# A minibinder for a bacterial NAD-binding protein

The target is a bacterial NAD-binding protein, or possibly one domain of it: MLGSLIPSSRFLVNKVLSEVDWGRARVFLEYGPGVGTFTTEILRRMRSDAVLIVLETNADFVRYLRGKIHDDRLHVVHGSAAEADSALERLNLTHADYVISGIPYTTIPPEIRELILRKTHSVLHPNGAFLVYQFTRTVLPYLEQVFGRVRQDFEPLNVMPARLFFCRHHNDRIPMERNGQRTTGSARSTSLQSLAPDWTGTARPPRSRG

The starting design is a 72-residue minibinder: QLELAMRLFLDLFYEDAGAEEIARRVEEFAEEGGDPELVRKLREILRRYSGPAAIDLVFNSLAAYIEEKENQ

A model of the two together, with the target as the first chain:
């Protein structure tokens, strides 16, 4: 199982999603949704005119989510988080207000990790946030390299405790664009979907699929 | 065995343990009667990987084990 590697209680979900301005946010990305614990709660809270794009490399989770969740605002992409810009482009979008991720960044090949983080930074709206949850702080240097200051927290009331990392653009008071009105453009990033490894960088998780 | 795995997870988490401390704790976990299949998995991770990757793979393996046992 290569989706979410962090069992996610309602307490973890609520703490991460408390960072979201639900009245303003229109465009959400989720990396590695797994069985959809965050996915279903984002859909429940987000506006009727919002969209959620989830990027999942595991075909079993893609099939599961598509069969389980029937919401026209949800777009399940079988692909790497490194394809975030292409996924947005297909919906005539250029930025995300929030990106939520619990994928295991330190076990992904360094080149792919760097690409995911740089791509995330580039697609994140200036007033948006990248919300990361992990068991350890090993991801922190990589996040700081791309985002600068990273706010940290933790949730002790998860199934197992988890650490939180809230990444934003540098606080330069950049005016927020109206992200719900995508600017049509010819700018498309070439996707590397065929080169996207599993983001654990290893064999499948210890828990078998069987 | 579930309690031992959970105790190992919590100890490593709150100590913010590095790879050397994790290796020591995995051997103590084995001596305390930790699940042999889990011990083997953790030892293989620590042999094959180093630094941040080893640390995260250990935590992810522990978490997957704990989740599976709690759902039984």
């Amino acid at each position: 199982m290569l989706g979410s590697l962090i069992p996610s209680s309602r307490f973890l979900v609520n703490k991460v999603l408390s960072e979201v301005d639900w009245g303003r946010a229109r465009v959400f990305l989720e990396y590695g949704p797994g069985v959809g614990t965050f996915t279903t709660e984002i859909l429940r809270r987000m506006r009727s005119d919002a969209v959620l794009i989830v990027l999942e490399t595991n075909a079993d989770f893609v099939r599961y989510l598509r069969g389980k969740i029937h919401d026209d605002r949800l777009h399940v992409v079988h692909g790497s988080a490194a394809e975030a810009d292409s996924a947005l482009e297909r919906l005539n979008l250029t930025h995300a207000d929030y990106v939520i991720s619990g994928i295991p960044y330190t076990t992904i090949p360094p080149e792919i990790r760097e690409l995911i983080l740089r791509k995330t930074h580039s697609v994140l709206h200036p007033n948006g946030a990248f919300l990361v949850y992990q068991f350890t702080r090993t991801v922190l240097p990589y996040l700081e390299q791309v985002f600068g200051r990273v706010r940290q927290d933790f949730e002790p009331l998860n199934v197992m405790p988890a650490r939180l990392f809230f990444c934003r653009h540098h606080n330069d008071r950049i005016p927020m664009e109206r992200n719900g009105q995508r600017t049509t453009g010819s700018a498309r990033s070439t996707s590397l979907q065929s080169l996207a490894p599993d983001w654990t960088g290893t064999a499948r998780p210890p828990r078998s699929r069987g | 065995q579930l309690e031992l795995a959970m105790r190992l997870f919590l100890d490593l988490f709150y100590e913010d343990a590095g790879a050397e401390e994790i290796a020591r704790r995995v051997e103590e976990f084995a001596e305390e009667g930790g699940d042999p299949e889990l011990v083997r998995k953790l030892r293989e991770i620590l042999r094959r990987y180093s630094g941040p990757a080893a640390i995260d793979l250990v935590f992810n393996s522990l978490a997957a084990y704990i989740e599976e046992k709690e759902n039984q």

The site combines a nonpolar patch, formed by the target's Phe135, Met160 and Pro161, with a polar region around Thr106, Thr136, Arg137 and Thr138. The binder covers the patch with Phe9, Leu10, Phe13 and Tyr14 from helix 1 and Phe59, Ala63 and Ile66 from helix 4. Its Asp56 hydrogen-bonds to the threonines, and its Asp16 forms a salt bridge with Arg137.

All structures and outcomes here come from computational prediction, and no binding has been measured. Each trial is compared with the reference, the best design so far.

## 1. L57Q

What happens when L57Q puts a polar side chain on helix 4? The replacement is predicted to be neutral, and Leu57 stays. Glutamine rests against the target's Thr107 just as leucine does, which suggests that this contact does not require a strictly nonpolar partner.

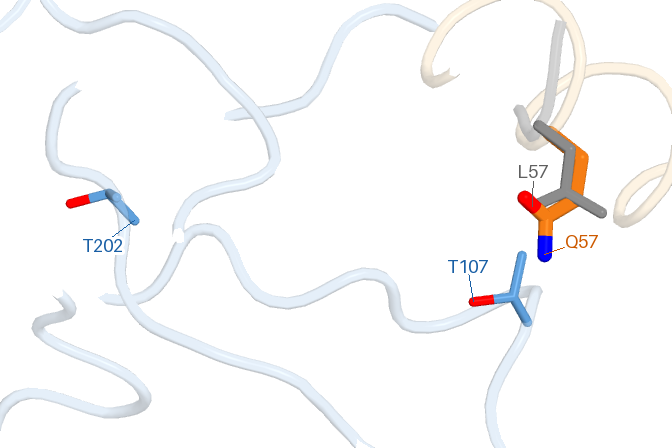
L57Q is shown with the old side chain in gray, the new one in orange, and the target's Thr107 and Thr202 in blue. The close-ups each come from a single predicted structure, whose polar contacts are dashed; some don't hold up in repeat predictions, and the text doesn't count them.

## 2. L10K+D11E

How does helix 1 take L10K+D11E? The pair brings a predicted gain and becomes the reference.

Leu10 lies against the target's Pro161, whereas Lys10 only grazes Asn158, Val159 and Pro161. Neither aspartate nor glutamate at binder position 11 keeps contact with the target, so the contacts do not explain the gain. Glutamate generally suits helices better than aspartate, but neither replacement can be credited alone.

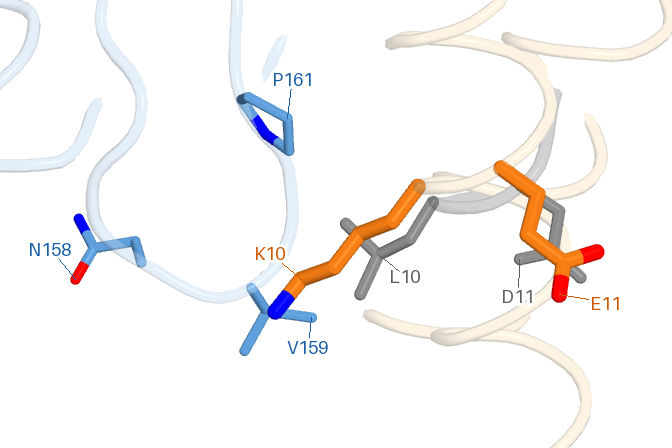
L10K+D11E is shown with the target's Asn158, Val159 and Pro161.

## 3. F13L+D56L

Can leucine stand in for both a ring and an acid, as in F13L+D56L? The predicted loss is large, and the reference stands.

The binder's Phe13 nestles against the target's Phe135, Pro161, Ala162 and Arg163, with a backbone hydrogen bond to Arg163. Its Asp56 bonds to the target's Thr106, Thr136 and Thr138. The variant cannot be placed reliably, so its contacts are unknown. Leucine offers less surface than phenylalanine and none of aspartate's side-chain hydrogen bonding, and either change could be responsible.

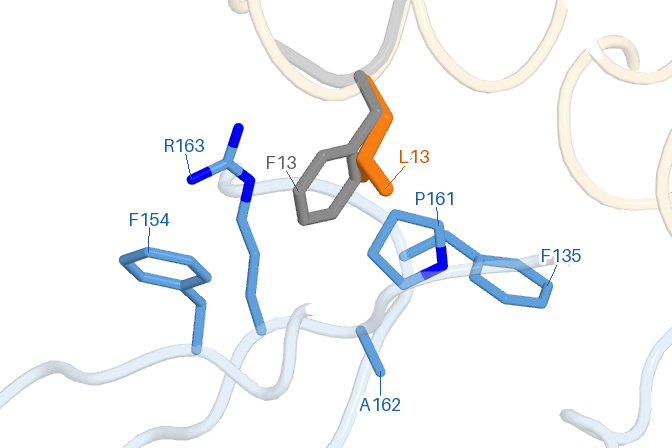
F13L is laid onto the reference pose beside the target's Phe135, Phe154, Pro161, Ala162 and Arg163.

## 4. P52E+I66L

What about P52E+I66L, toward opposite ends of helix 4? This variant is a poorer predicted binder and is set aside.

Glu52 keeps proline's contacts with the target's Thr106 and Thr138 and adds a hydrogen bond to Tyr142. Leu66 meets the target's Met160 as isoleucine does, while the binder's Asp56 stops packing against Thr106. Proline's rigidity may help to set the start of the helix, though the replacements cannot be separated. An added hydrogen bond does not guarantee a gain.

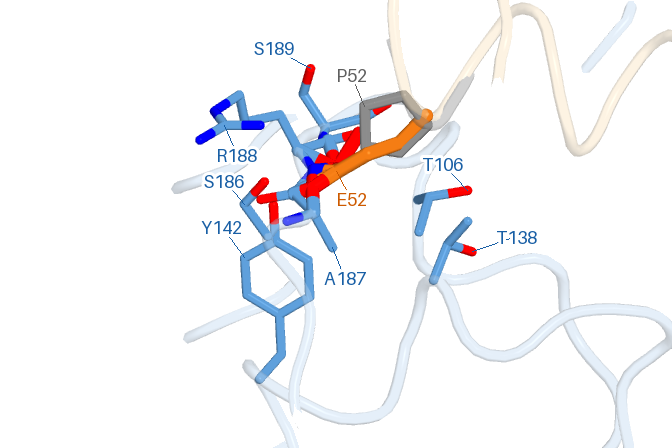
P52E is shown near the target's Thr106, Thr138 and Tyr142, with the old binder laid onto the new pose.

## 5. A53I

What does a branched side chain do on helix 4, in A53I? It is predicted to diminish binding greatly, so Ala53 stays.

Alanine lightly brushes the target's Thr106 and Thr107. With isoleucine, the binder adopts a different pose, in which Ile53 meets the target's Asp60, Phe61 and Tyr64. The branched, nonpolar group may fit the original site poorly, or it may favor a competing surface.

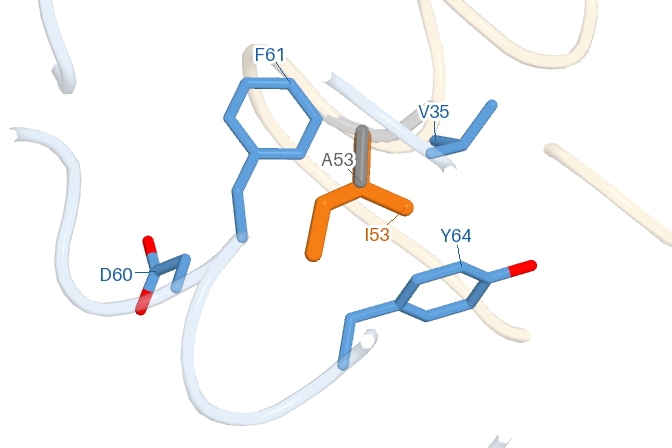
A53I is shown with the target's Val35, Asp60, Phe61 and Tyr64, the old binder overlaid on the new pose.

## 6. N60L

And if N60L trades an amide on helix 4 for a hydrocarbon? The replacement is predicted to boost binding and joins the reference.

Asn60 only skims the target's Gly3 and Phe135, but Leu60 settles among Leu5, Ile6, Pro104 and Phe135. These nonpolar neighbors probably reward a side chain that can be buried without stranding a polar group. The gain comes even though the binder's Asp56 loses its packing against the target's Thr106.

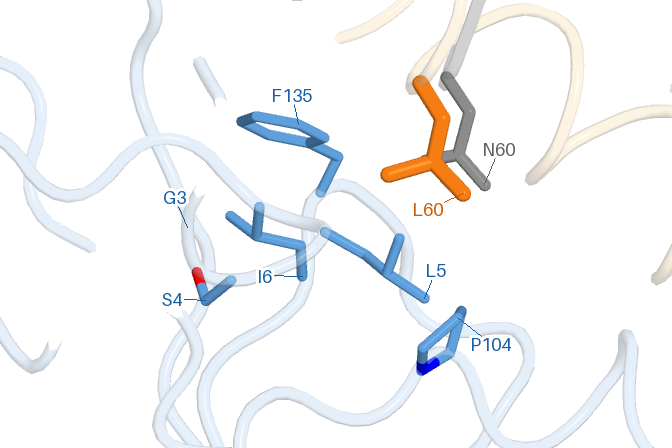
N60L is shown with the target's Gly3, Leu5, Ile6, Pro104 and Phe135.

## 7. M6Q+L60Y

How does M6Q+L60Y, which alters both interface helices, compare? Predicted binding is about the same, and neither replacement is kept.

Gln6 gives up methionine's contact with the target's Val159. Tyr60 retains leucine's contacts with the target's Leu5, Pro104 and Phe135 but not Ile6, and the binder's Ile55 parts from the target's Thr136. The ring appears to fit, although opposing effects could be cancelling.

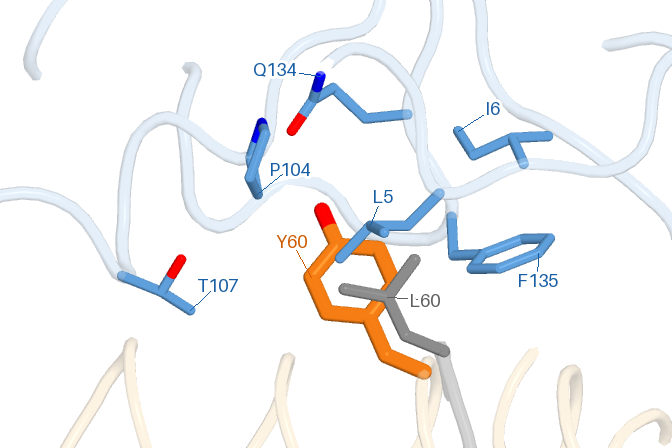
L60Y is shown among the target's Leu5, Ile6, Pro104 and Phe135.

## 8. D56E

What follows when D56E keeps the charge but lengthens the side chain? It is predicted to be deleterious, and Asp56 remains.

Aspartate hydrogen-bonds to the target's Thr106, Thr136 and Thr138. Glutamate bonds only to Thr106, including its backbone, and lies against Pro104, Thr106 and Thr107. The binder's Leu60 also loses touch with Pro104. Aspartate's shorter reach seems to be what lets it bridge the threonine cluster.

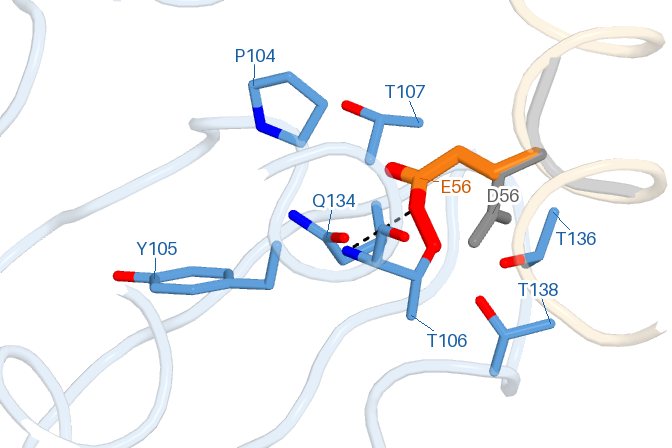
D56E is shown with the target's Pro104, Thr106, Thr107, Thr136 and Thr138, the old binder overlaid on the new pose.

## 9. A19P+L60Y

What if tyrosine comes with a proline in helix 2, as A19P+L60Y? The result is a better predicted binder, and both replacements are carried forward.

Tyr60 again covers the target's Leu5, Pro104 and Phe135 without leucine's contact with Ile6. The binder's Lys10 now leans on the target's Pro161, while its Ile55 leaves Thr136. Binder position 19 makes no lasting target contact before or after. Set beside trial 7, this could mean that proline helps through the fold or that M6Q masks a benefit of tyrosine.

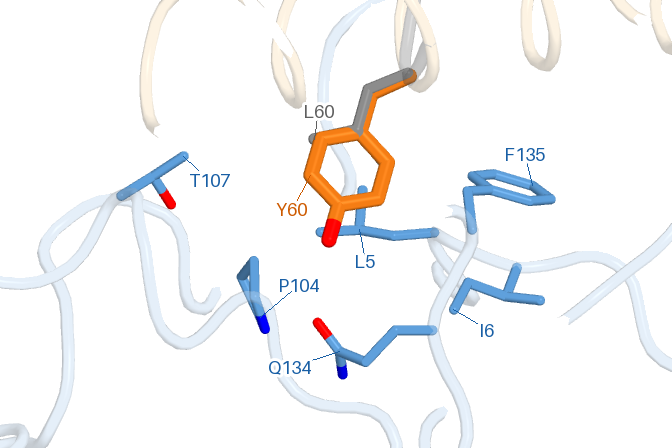
L60Y is shown near the target's Leu5, Ile6, Pro104 and Phe135, with the old binder laid onto the new pose.

## 10. S61A

Does removing a hydroxyl from helix 4 with S61A matter? The change is predicted to be neutral, so Ser61 stays. Serine has no stable target contact, and alanine merely grazes the target's Trp199, so the position seems peripheral. The binder's Asp56 regains its packing against the target's Thr106 without evident benefit.

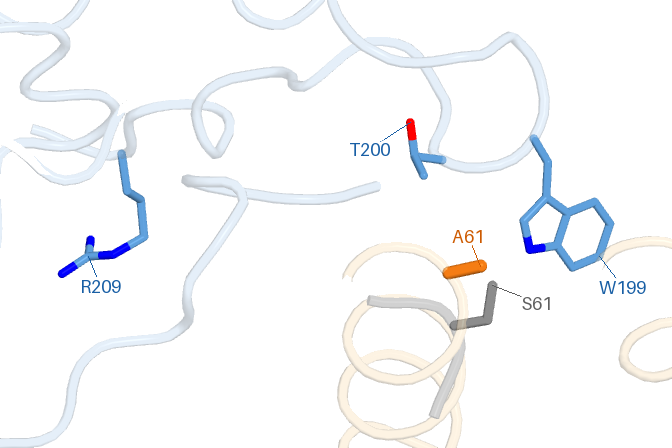
S61A is shown with the target's Trp199, Thr200 and Arg209.

## 11. D16L+Y60T

What comes of D16L+Y60T, which alters a loop and helix 4? It gives a large predicted loss and is dropped.

Asp16's salt bridge to the target's Arg137 disappears, leaving Leu16 in faint contact with Arg137 and Arg163. Where Tyr60 spans the target's Leu5, Pro104 and Phe135, Thr60 scarcely reaches Phe135. The pose also shifts. Both the lost charge pair and the uncovered nonpolar surface may contribute.

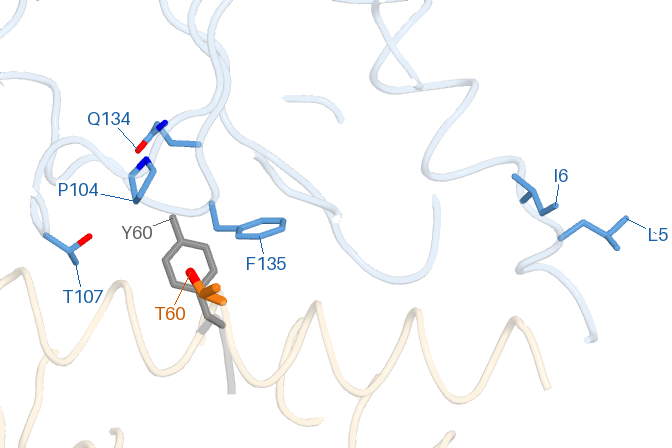
Y60T is shown with the target's Leu5, Ile6, Pro104 and Phe135.

## 12. I66E

How does a charge fare late in helix 4, with I66E? It is predicted to diminish binding, and Ile66 is retained.

Both side chains touch the target's Met160, but a carboxylate is probably a less suitable neighbor for nonpolar methionine. Elsewhere, the binder's Ile55 loses the target's Thr138, while its Asp56 and Ala63 gain packing against Thr106 and Pro7, respectively. Those additions evidently do not compensate.

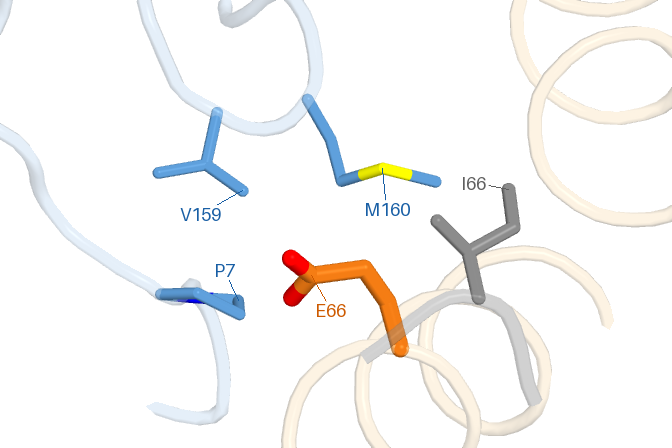
I66E is shown beside the target's Pro7, Val159 and Met160.

## 13. A53E+E67V

Suppose A53E+E67V moves a negative charge along helix 4: what changes? Predicted binding holds level, and the reference stays.

Ala53 only brushes the target's Thr106, whereas Glu53 rests against Thr107, and the binder's Asp56 regains packing with Thr106. Val67 meets the target's Pro7 as glutamate does. Since position 53 accepts glutamate here, size alone is unlikely to explain the A53I result.

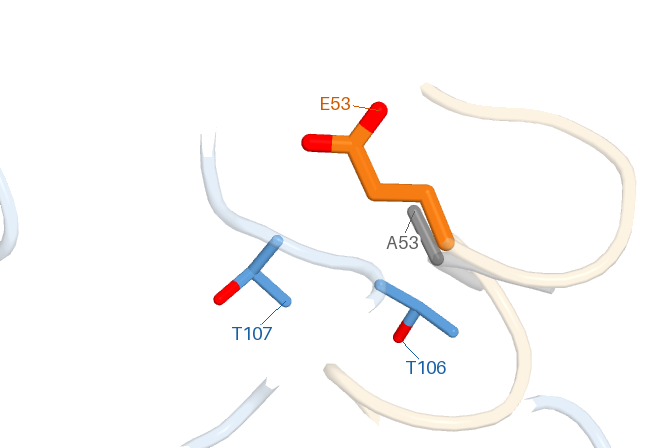
A53E is shown with the target's Thr106 and Thr107.

## 14. A64D+E67V

What if the acid sits elsewhere on that helix, as in A64D+E67V? This pair is also predicted to be neutral and is not adopted. Binder position 64 has no persistent target partner as alanine or aspartate, and Val67 preserves the contact with the target's Pro7. That contact seems not to depend on charge.

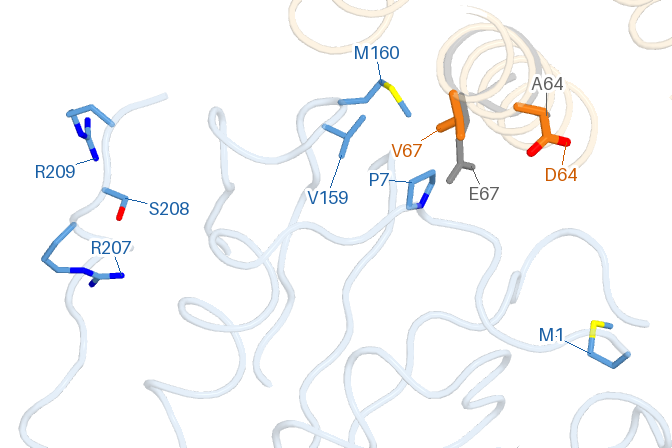
A64D+E67V is shown with target residues including Pro7, Val159, Met160 and Arg207.

## 15. A53R+A63K

How does helix 4 respond when A53R+A63K turns alanines into long, basic residues? The variant is a far poorer predicted binder, and both alanines stay.

Arg53, like alanine, makes only slight contact, skimming the target's Thr106 and Thr107. Lys63 keeps alanine's partners, the target's Phe135 and Met160, but the pose shifts. The binder's Tyr60 and Glu67 lose the target's Leu5 and Pro7, respectively, while its Tyr14 gains a hydrogen bond to the backbone of Pro156. Lysine crowding the nonpolar patch is a plausible cause, though arginine may share responsibility.

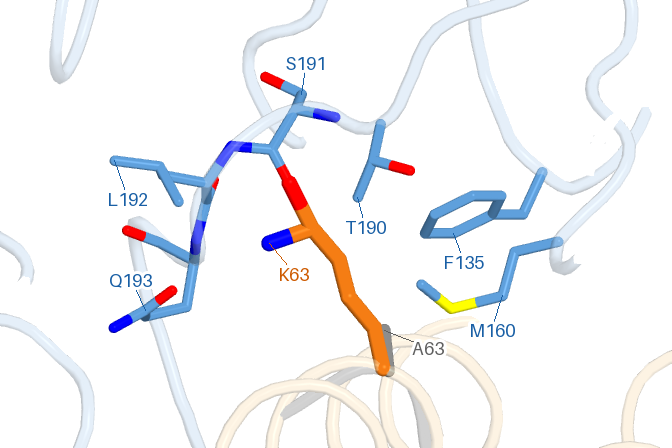
A63K is shown near the target's Phe135 and Met160, with the old binder laid onto the new pose.

## The final design and what the target wants

The best design comes from trial 9 and carries L10K+D11E+A19P+N60Y. It is a far better predicted binder than the starting design, with a confidently modelled interface.

Its sequence is: QLELAMRLFKELFYEDAGPEEIARRVEEFAEEGGDPELVRKLREILRRYSGPAAIDLVFYSLAAYIEEKENQ

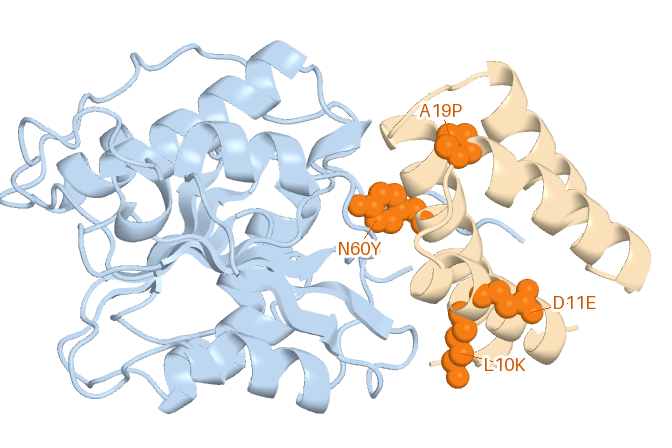
The final complex shows the target in pale blue, the binder in pale orange, and side chains that differ from the start as orange spheres.

What, then, does this target want? The predictions favor nonpolar cover for its Phe135, Met160 and Pro161, supplied by the binder's Phe9, Phe13, Tyr14, Phe59, small Ala63 and Ile66. At binder position 60 they favor leucine or tyrosine, reaching the target's Leu5, Pro104 and Phe135. In the polar region they favor the binder's Asp56 for the threonine cluster. Support for keeping its Phe13, Asp16, Pro52 and Ala63 comes only from paired replacements, and its other aromatic contacts are untested.

Binder positions 57, 61, 64 and 67 appear tolerant of the replacements tried. The predictions argue against lengthening Asp56, placing isoleucine at 53 or putting an acid at 66. Less certainly, they discourage a small polar residue at 60, a long charged one at 63, and losing the salt bridge to the target's Arg137.